The target is an A-adding tRNA nucleotidyltransferase from the Terrabacteria group, possibly a single domain of it, and the binder is an antibody Fv.

Target sequence: MSQTPIVEQVMTRDPMIVAPNDPVRVAVERMRERGCRRLPVVESGKLVGVISDRDLRRATNSPLVLHERWHDEFLLEHIPVRACMSPNPVTVTPHTPIVDAAKLMRDRKFGGLPVVDDDILVGIVTETDLLNFLIHVLEGGS

Starting Fv: VH: QVQLVQSGAEVKKPGASVKVSCKAFGYTFTDNLIHWVRQAPGQGLEWVGWILAKRGTTRYAQKFQGRVTMTRDTSISTAYMELSRLRSDDTAVYYCARSPLSNTQTLDSWGQGTMVTVSS VL: DIQMTQSPSSVSASVGDRVTIACQASQYVSDELNWYQQRPGKAPQLLIYKASTLQSGVPSRFSGSGSGTDFTLTINSLQPEDFATYYCQQAYTLPATFGGGTKLEIK

This is the structural model for those sequences.
Amino acid sequence: MSQTPIVEQVMTRDPMIVAPNDPVRVAVERMRERGCRRLPVVESGKLVGVISDRDLRRATNSPLVLHERWHDEFLLEHIPVRACMSPNPVTVTPHTPIVDAAKLMRDRKFGGLPVVDDDILVGIVTETDLLNFLIHVLEGGS
Amino acid sequence: QVQLVQSGAEVKKPGASVKVSCKAFGYTFTDNLIHWVRQAPGQGLEWVGWILAKRGTTRYAQKFQGRVTMTRDTSISTAYMELSRLRSDDTAVYYCARSPLSNTQTLDSWGQGTMVTVSS
Amino acid sequence: DIQMTQSPSSVSASVGDRVTIACQASQYVSDELNWYQQRPGKAPQLLIYKASTLQSGVPSRFSGSGSGTDFTLTINSLQPEDFATYYCQQAYTLPATFGGGTKLEIK
Repeated sequence: MSQTPIVEQVMTRDPMIVAPNDPVRVAVERMRERGCRRLPVVESGKLVGVISDRDLRRATNSPLVLHERWHDEFLLEHIPVRACMSPNPVTVTPHTPIVDAAKLMRDRKFGGLPVVDDDILVGIVTETDLLNFLIHVLEGGS
Repeated sequence: QVQLVQSGAEVKKPGASVKVSCKAFGYTFTDNLIHWVRQAPGQGLEWVGWILAKRGTTRYAQKFQGRVTMTRDTSISTAYMELSRLRSDDTAVYYCARSPLSNTQTLDSWGQGTMVTVSS
Repeated sequence: DIQMTQSPSSVSASVGDRVTIACQASQYVSDELNWYQQRPGKAPQLLIYKASTLQSGVPSRFSGSGSGTDFTLTINSLQPEDFATYYCQQAYTLPATFGGGTKLEIK
């Protein structure tokens, strides 16, 4: 354990979330606010999915740059997160070695993975979290 | 059915620590969470943190980070909250409360409360 | 942190009255809003979760409504045992946060 860093040591502990019945506007705003490309979808504390900027683009049938403004507002208010999200998301646990989380992100092309304890969301581990840890180690930390 | 029984009242001096226990009955302890919530005399409710009983994963409110430690002993279905470097504004009733894993921030059963008094 | 504001802070009412208590969140909390009753000298008890779902054993004279940021608790036909303090609590994100309470007193 002391030899191998685990997800709990590097993860973001208070991830920004959305609920499955939220309009996708909430997801768009929260991705923008936090500067992230995916959010855990949580209902009553349990992880039920992940929604990404790619999911949002696919669901609106438009490139964000070229979309009509009133059309965007209507779709954003009327599509629930559950309609666009990836259900049954790939997750890790707090005790997962970070090397395994990194391989999973690399192999699946995920920028972040929800961290769960019995389906309860306890954090998120991101590429940025892993890069921050690498920087720490290379600067003489841990 | 579900019952949470807390340890008795404590009187402490500033700078000391207190450890409050919460024993669970009538449900599978490891399939649930325990929250800790405090209430200063005549005041409202303030969340302190939670512990996931099975594996001991914790979250603390920021104002208590560094002063609170939550633990549990699954063999006796008991959760603990220890608060260190006590000061007079820590005087409060401390409650434990249960949430099911299906609804982790809904406090559906509460202990009777433990009065912690911090005075010179 | 999401701040929860209750109003009124106190209300006097008679047995048989209808009482409405309001709760406002400083940020969007979806329908993840709970209500608790605390009788004098007792621990709080859950009344309503997820804005409108009654906890098992709670009388049907209690009801909750709302979503987003604005929520209400309604007590129809007050009974003597309903004179207590009522708290809302958002369950959307951590830390869990509570309203300041509404004390319901007998007129």

The site spans the target's Arg13 to Arg30 region, the turn around Ser44, and a strand-and-loop patch bearing Asp117, Ile120 and Val122. Binder residues are labelled heavy or light, and numbering is sequential along each chain. Every structure and binding outcome here is a prediction from a modelled interface, not a measurement. Each mutant is built on and compared with the incumbent, the best design so far.

## Mutant 1: heavy Arg59Trp

Heavy Arg59, in CDR-H2, lies against target Arg13 and hydrogen-bonds to its backbone. With tryptophan here, the Fv is far more likely to bind, by the model, and becomes the incumbent. Both contacts persist. Elsewhere, heavy Leu52 gains target Ile120, while light Glu32 loses a hydrogen bond to the target's Ser44 backbone. Tryptophan probably keeps the packing without crowding two positive charges together.

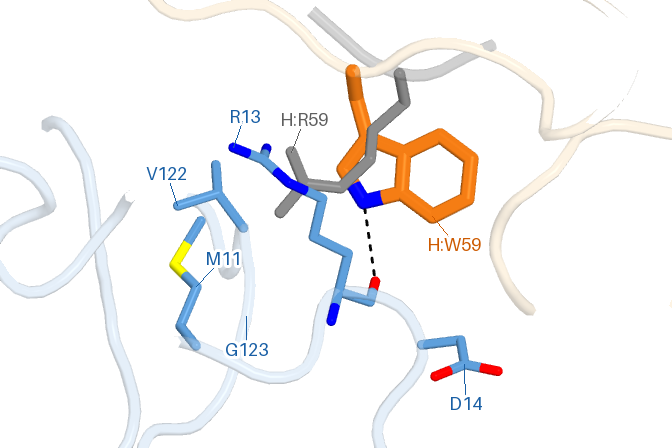
Heavy Arg59Trp, with the old side chain gray, the new one orange, and target residues including Arg13 and Asp14 blue. The close-ups each come from a single predicted structure, whose polar contacts are dashed; some don't hold up in repeat predictions, and the text doesn't count them.

## Mutant 2: heavy Thr57Tyr/Trp59Arg

Heavy Thr57, in CDR-H2, hydrogen-bonds to target Asp117 and touches Val122, while heavy Trp59 meets target Arg13. These swaps are expected to hurt greatly, and no reliable pose emerges. Arginine undoes the previous swap, and tyrosine may be too large for the threonine's place.

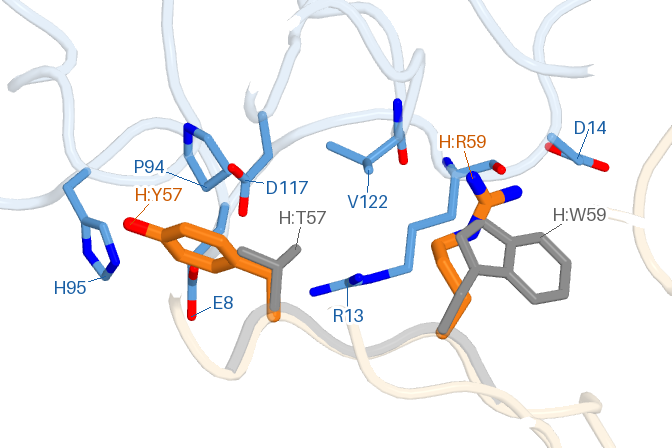
Heavy Thr57Tyr/Trp59Arg laid onto the incumbent's pose, near target Arg13, Asp117 and Val122.

## Mutant 3: heavy Leu52Ser/Thr104Phe

Heavy Leu52, in CDR-H2, rests on target Asp117 and Ile120. Heavy Thr104, in CDR-H3, touches target Gly45 and Ile120 and bonds backbone to backbone with Ser44. By the model, this mutant is less likely to bind. The Fv docks differently, with the serine on target Leu75 and the phenylalanine on Ile79, Pro80 and Ala83. Either swap could have spoiled the fit around Ile120.

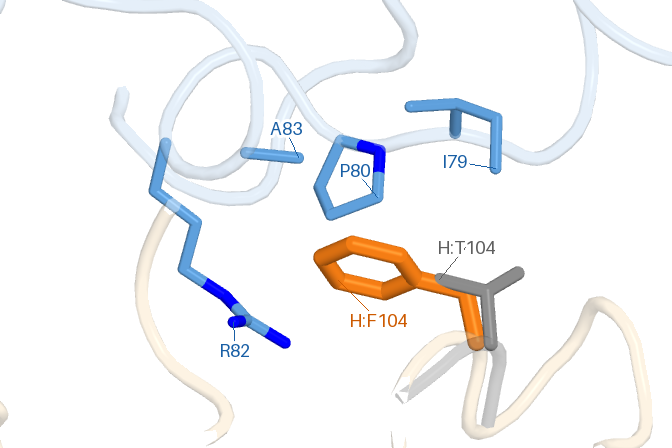
Heavy Thr104Phe near target Ile79, Pro80 and Ala83, with the old binder laid onto the new pose.

## Mutant 4: heavy Trp50Ile

Heavy Trp50, in CDR-H2, makes no consistent target contact. Isoleucine leaves the Fv far less likely to bind, by the model, with its placement uncertain. The contacts do not explain this, though the large ring may support neighbouring binder loops.

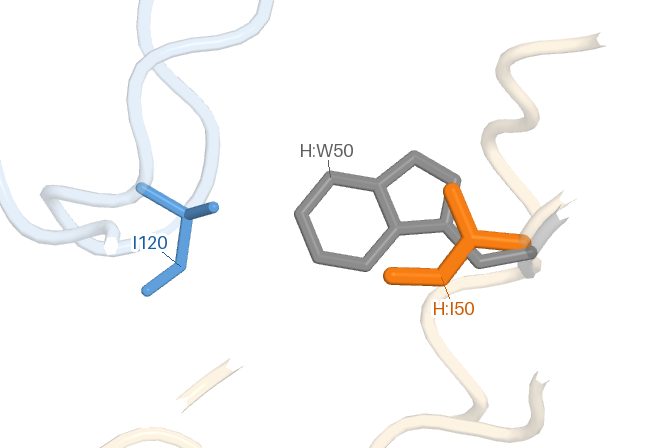
Heavy Trp50Ile overlaid on the incumbent's pose, near target Ile120.

## Mutant 5: light Tyr92Asp

Light Tyr92, in CDR-L3, packs against target Ile17 and Arg30 and hydrogen-bonds to Asp22 and Arg30. Aspartate is expected to hurt badly and yields no dependable complex. It could in principle pair with Arg30, but it removes the ring and may repel Asp22.

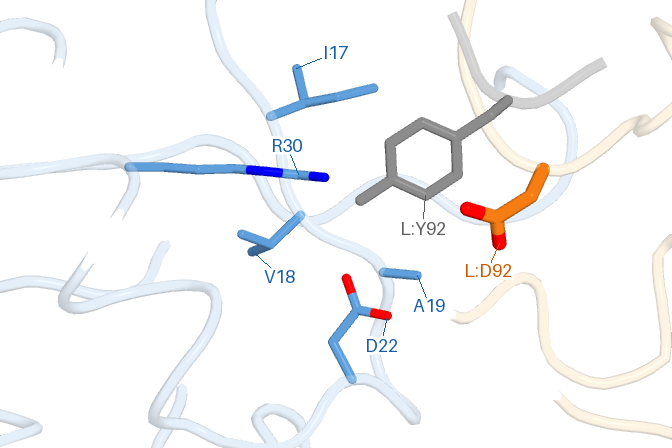
Light Tyr92Asp with target Ile17, Asp22 and Arg30.

## Mutant 6: light Thr93Asp

Next along CDR-L3, light Thr93 touches target Ile17. The swap is expected to hurt. Aspartate forms a salt bridge with target Arg30 but gives up Ile17, suggesting that the ion pair does not repay the lost packing and the cost of desolvating a charge.

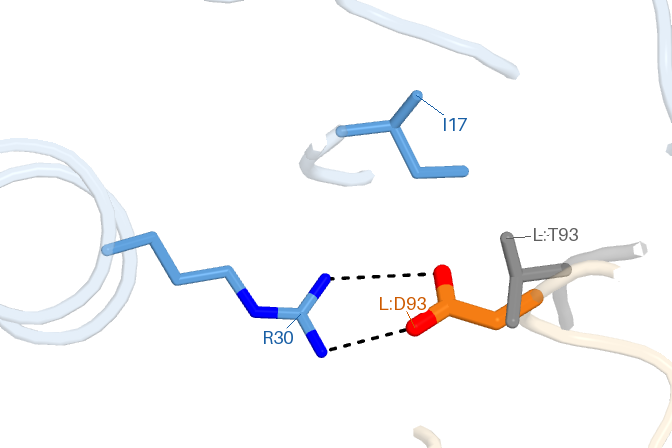
Light Thr93Asp with target Ile17 and Arg30.

## Mutant 7: heavy Lys54Tyr/light Tyr92Phe

Heavy Lys54, in CDR-H2, only grazes target Asp118, whereas light Tyr92 bonds to target Asp22 and Arg30. The model rates the pair less likely to bind. In a changed pose, the new tyrosine meets target Phe74, and the phenylalanine contacts target Arg82 and Met85, with a backbone hydrogen bond to Arg82. Losing the light Tyr92 hydroxyl may release the original pose, but the heavy swap could also be responsible.

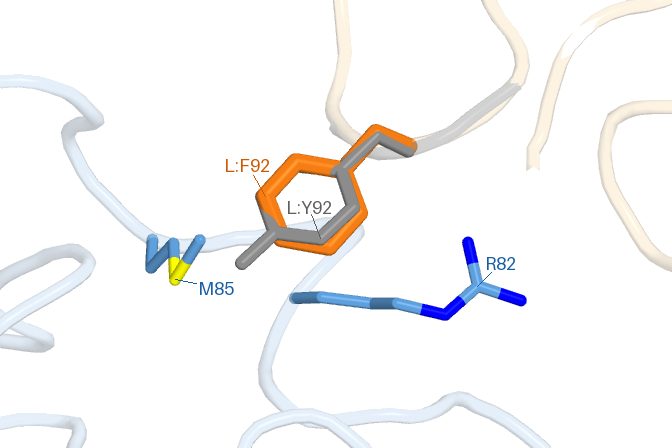
Light Tyr92Phe near target Arg82 and Met85, with the old binder laid onto the new pose.

## Mutant 8: heavy Thr57Lys/light Thr93Tyr

Heavy Thr57 sits against target Asp117 and Val122, and light Thr93 against target Ile17. Replacing both is expected to hurt severely. The model finds no convincing pose, even though lysine complements the charge of Asp117. One or both positions may lack room for a larger residue.

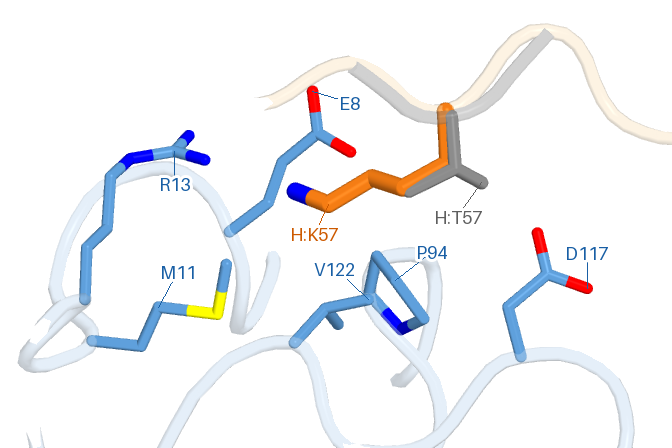
Heavy Thr57Lys superimposed on the incumbent's pose, near target Asp117 and Val122.

## Mutant 9: light Tyr92Lys

This swap puts a positive charge where light Tyr92 spans target Ile17, Asp22 and Arg30. Binding becomes far less likely, by the model, and the docking is unresolved. Since both charges fare poorly, the position probably suits a neutral ring that can hydrogen-bond to acid and base alike.

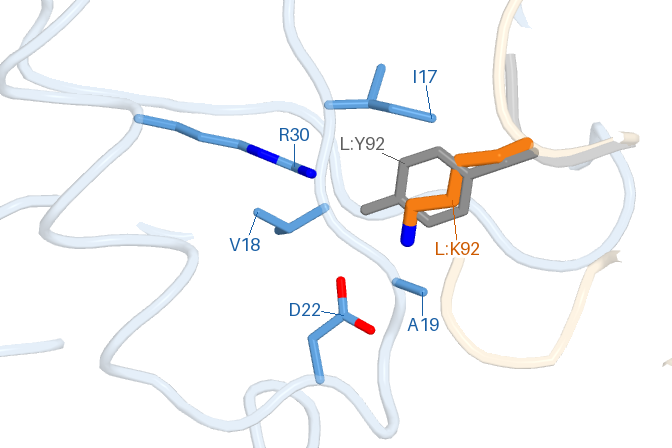
Light Tyr92Lys laid onto the incumbent's pose, beside target Ile17, Asp22 and Arg30.

## Mutant 10: light Glu32Tyr

Light Glu32, in CDR-L1, makes only glancing contact with target Ser44. Tyrosine is expected to help, and this mutant becomes the incumbent. The new side chain packs against Ser44, probably covering the turn better than glutamate did. It also removes a negative charge near target Glu43.

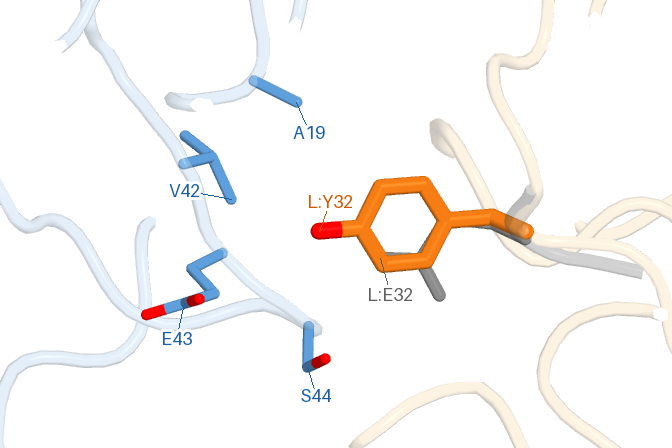
Light Glu32Tyr with target Ala19, Glu43 and Ser44.

## Mutant 11: heavy Thr57Met/light Thr93Trp

Heavy Thr57 supplies a hydrogen bond to target Asp117, and light Thr93 contacts target Ile17. By the model, the mutant is far less likely to bind, with no trustworthy pose. Methionine lacks the hydroxyl and both swaps add bulk, so lost bonding or crowding could be the cause.

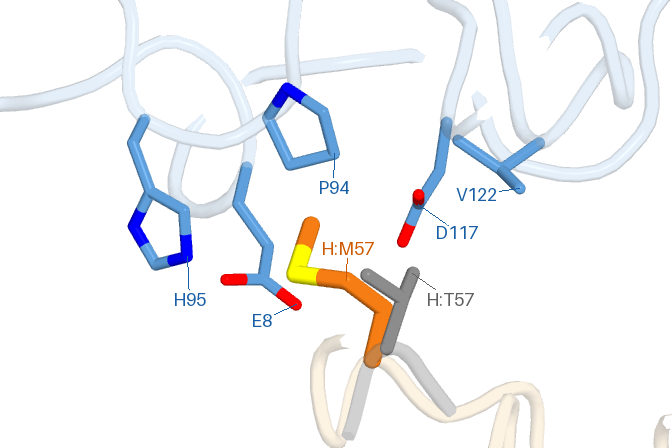
Heavy Thr57Met overlaid on the incumbent's pose, near target Pro94, Asp117 and Val122.

## Mutant 12: heavy Ser102Met/light Tyr92Ala

Heavy Ser102, in CDR-H3, brushes target Ser44 and Lys46, while light Tyr92 engages target Ile17, Asp22 and Arg30. Together the swaps are expected to hurt greatly, and the Fv cannot be placed reliably. Loss of the tyrosine is a plausible cause, given mutants 5 and 9, but the methionine's share is unknown.

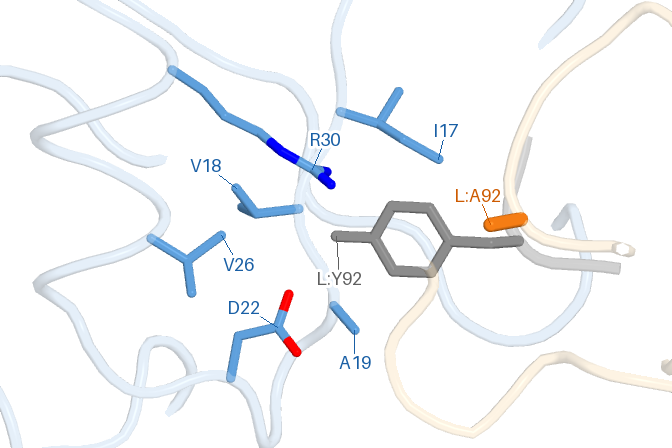
Light Tyr92Ala with target Ile17, Asp22 and Arg30.

## Mutant 13: heavy Leu52Tyr/light Tyr32His

Heavy Leu52 lies on target Asp117 and Ile120, and light Tyr32 on target Ser44. This combination is much less likely to bind, by the model, and gives no clear pose. Tyrosine may crowd the first patch, or histidine may cover the second less well.

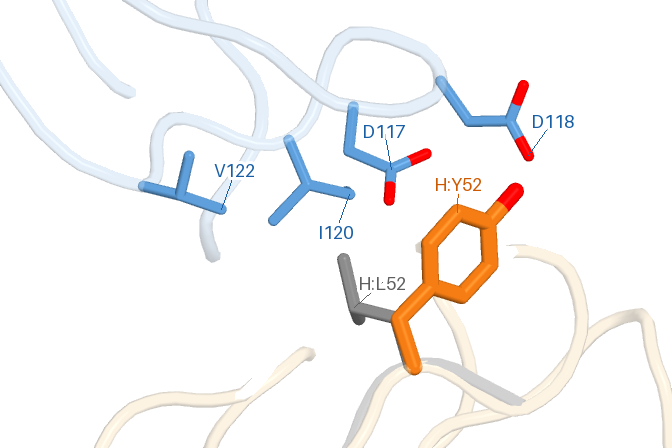
Heavy Leu52Tyr laid onto the incumbent's pose, near target Asp117 and Ile120.

## Mutant 14: heavy Leu52Ile/light Ser30Gly

Heavy Leu52 contacts target Asp117 and Ile120, while light Ser30, in CDR-L1, scarcely reaches target Asp22. The pair is expected to help, and both swaps enter the incumbent. Contacts at the two positions are unchanged. Light Tyr28 gains target Pro23, while heavy Trp50 and Trp59 lose contacts with target Val122 and Asp14, respectively. Isoleucine may fit more snugly, or glycine may let CDR-L1 settle, but neither can be credited alone.

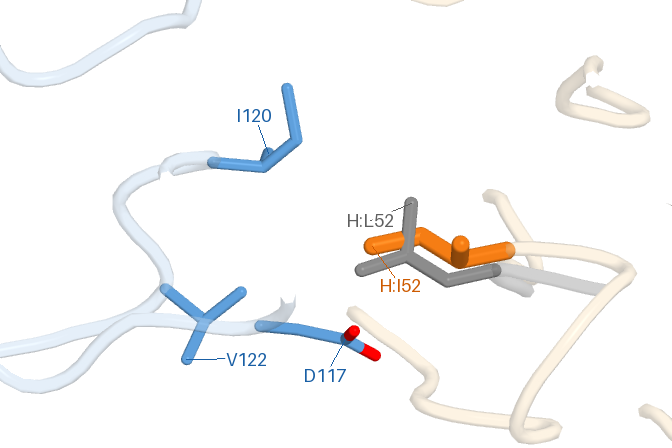
Heavy Leu52Ile with target Asp117, Ile120 and Val122.

## Mutant 15: heavy Thr104His

Heavy Thr104 nestles against target Gly45 and Ile120, its backbone bonded to that of Ser44. Histidine is expected to hurt sharply and leaves the pose undetermined. A ring may hold the two backbones apart, which would also fit the phenylalanine in mutant 3.

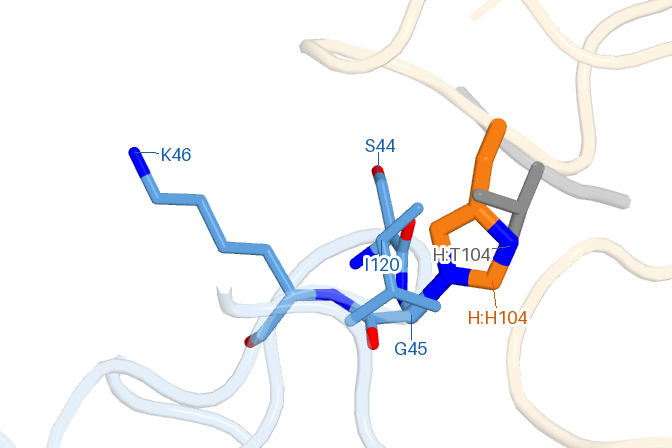
Heavy Thr104His with target Ser44, Gly45 and Ile120.

## Mutant 16: heavy Trp59Arg/light Thr93Asp

Heavy Trp59 lies along target Arg13, and light Thr93 touches target Ile17. The model makes this mutant far less likely to bind and offers no firm pose. Both swaps probably contribute, since each residue was disfavored separately in mutants 1 and 6.

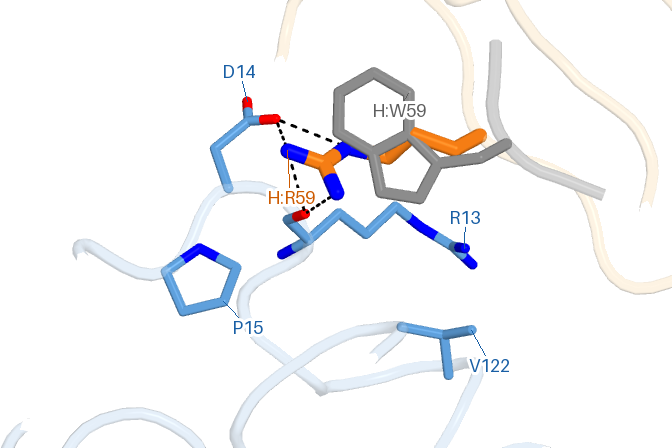
Heavy Trp59Arg with target Arg13, Asp14 and Val122.

## The design and its target

The best design is mutant 14, carrying heavy Leu52Ile/Arg59Trp and light Ser30Gly/Glu32Tyr. By the model, it is far more likely to bind than the start, and its interface is predicted with confidence.

Final Fv: VH: QVQLVQSGAEVKKPGASVKVSCKAFGYTFTDNLIHWVRQAPGQGLEWVGWIIAKRGTTWYAQKFQGRVTMTRDTSISTAYMELSRLRSDDTAVYYCARSPLSNTQTLDSWGQGTMVTVSS VL: DIQMTQSPSSVSASVGDRVTIACQASQYVGDYLNWYQQRPGKAPQLLIYKASTLQSGVPSRFSGSGSGTDFTLTINSLQPEDFATYYCQQAYTLPATFGGGTKLEIK

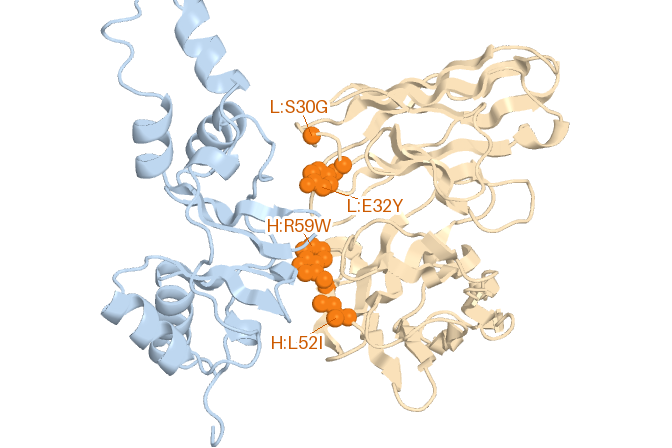
The final complex, with the target pale blue, the binder pale orange, and side chains that differ from the start as orange spheres.

On the heavy chain, the predictions favor tryptophan over arginine at 59, against target Arg13, and a branched aliphatic residue at 52, against Asp117 and Ile120. They favor keeping compact threonines at heavy 57, which bonds to target Asp117, and heavy 104, at the target's Ser44 turn, although position 57 was only changed in pairs. Heavy Arg55, never varied, adds salt bridges to target Asp117 and Asp118.

On the light chain, they favor tyrosine at 92, spanning target Ile17, Asp22 and Arg30, and at 32, covering Ala19 and Ser44. Light Thr93 adds packing against target Ile17, and light Tyr28, with glycine nearby at light 30, covers target Asp22, Pro23 and Val26.

The predictions argue against either charge at light 92, aspartate at light 93, rings at heavy 104 and, less certainly, added bulk at heavy 52, heavy 57 and light 93. They also favor retaining heavy Trp50, despite how little of the target it touches.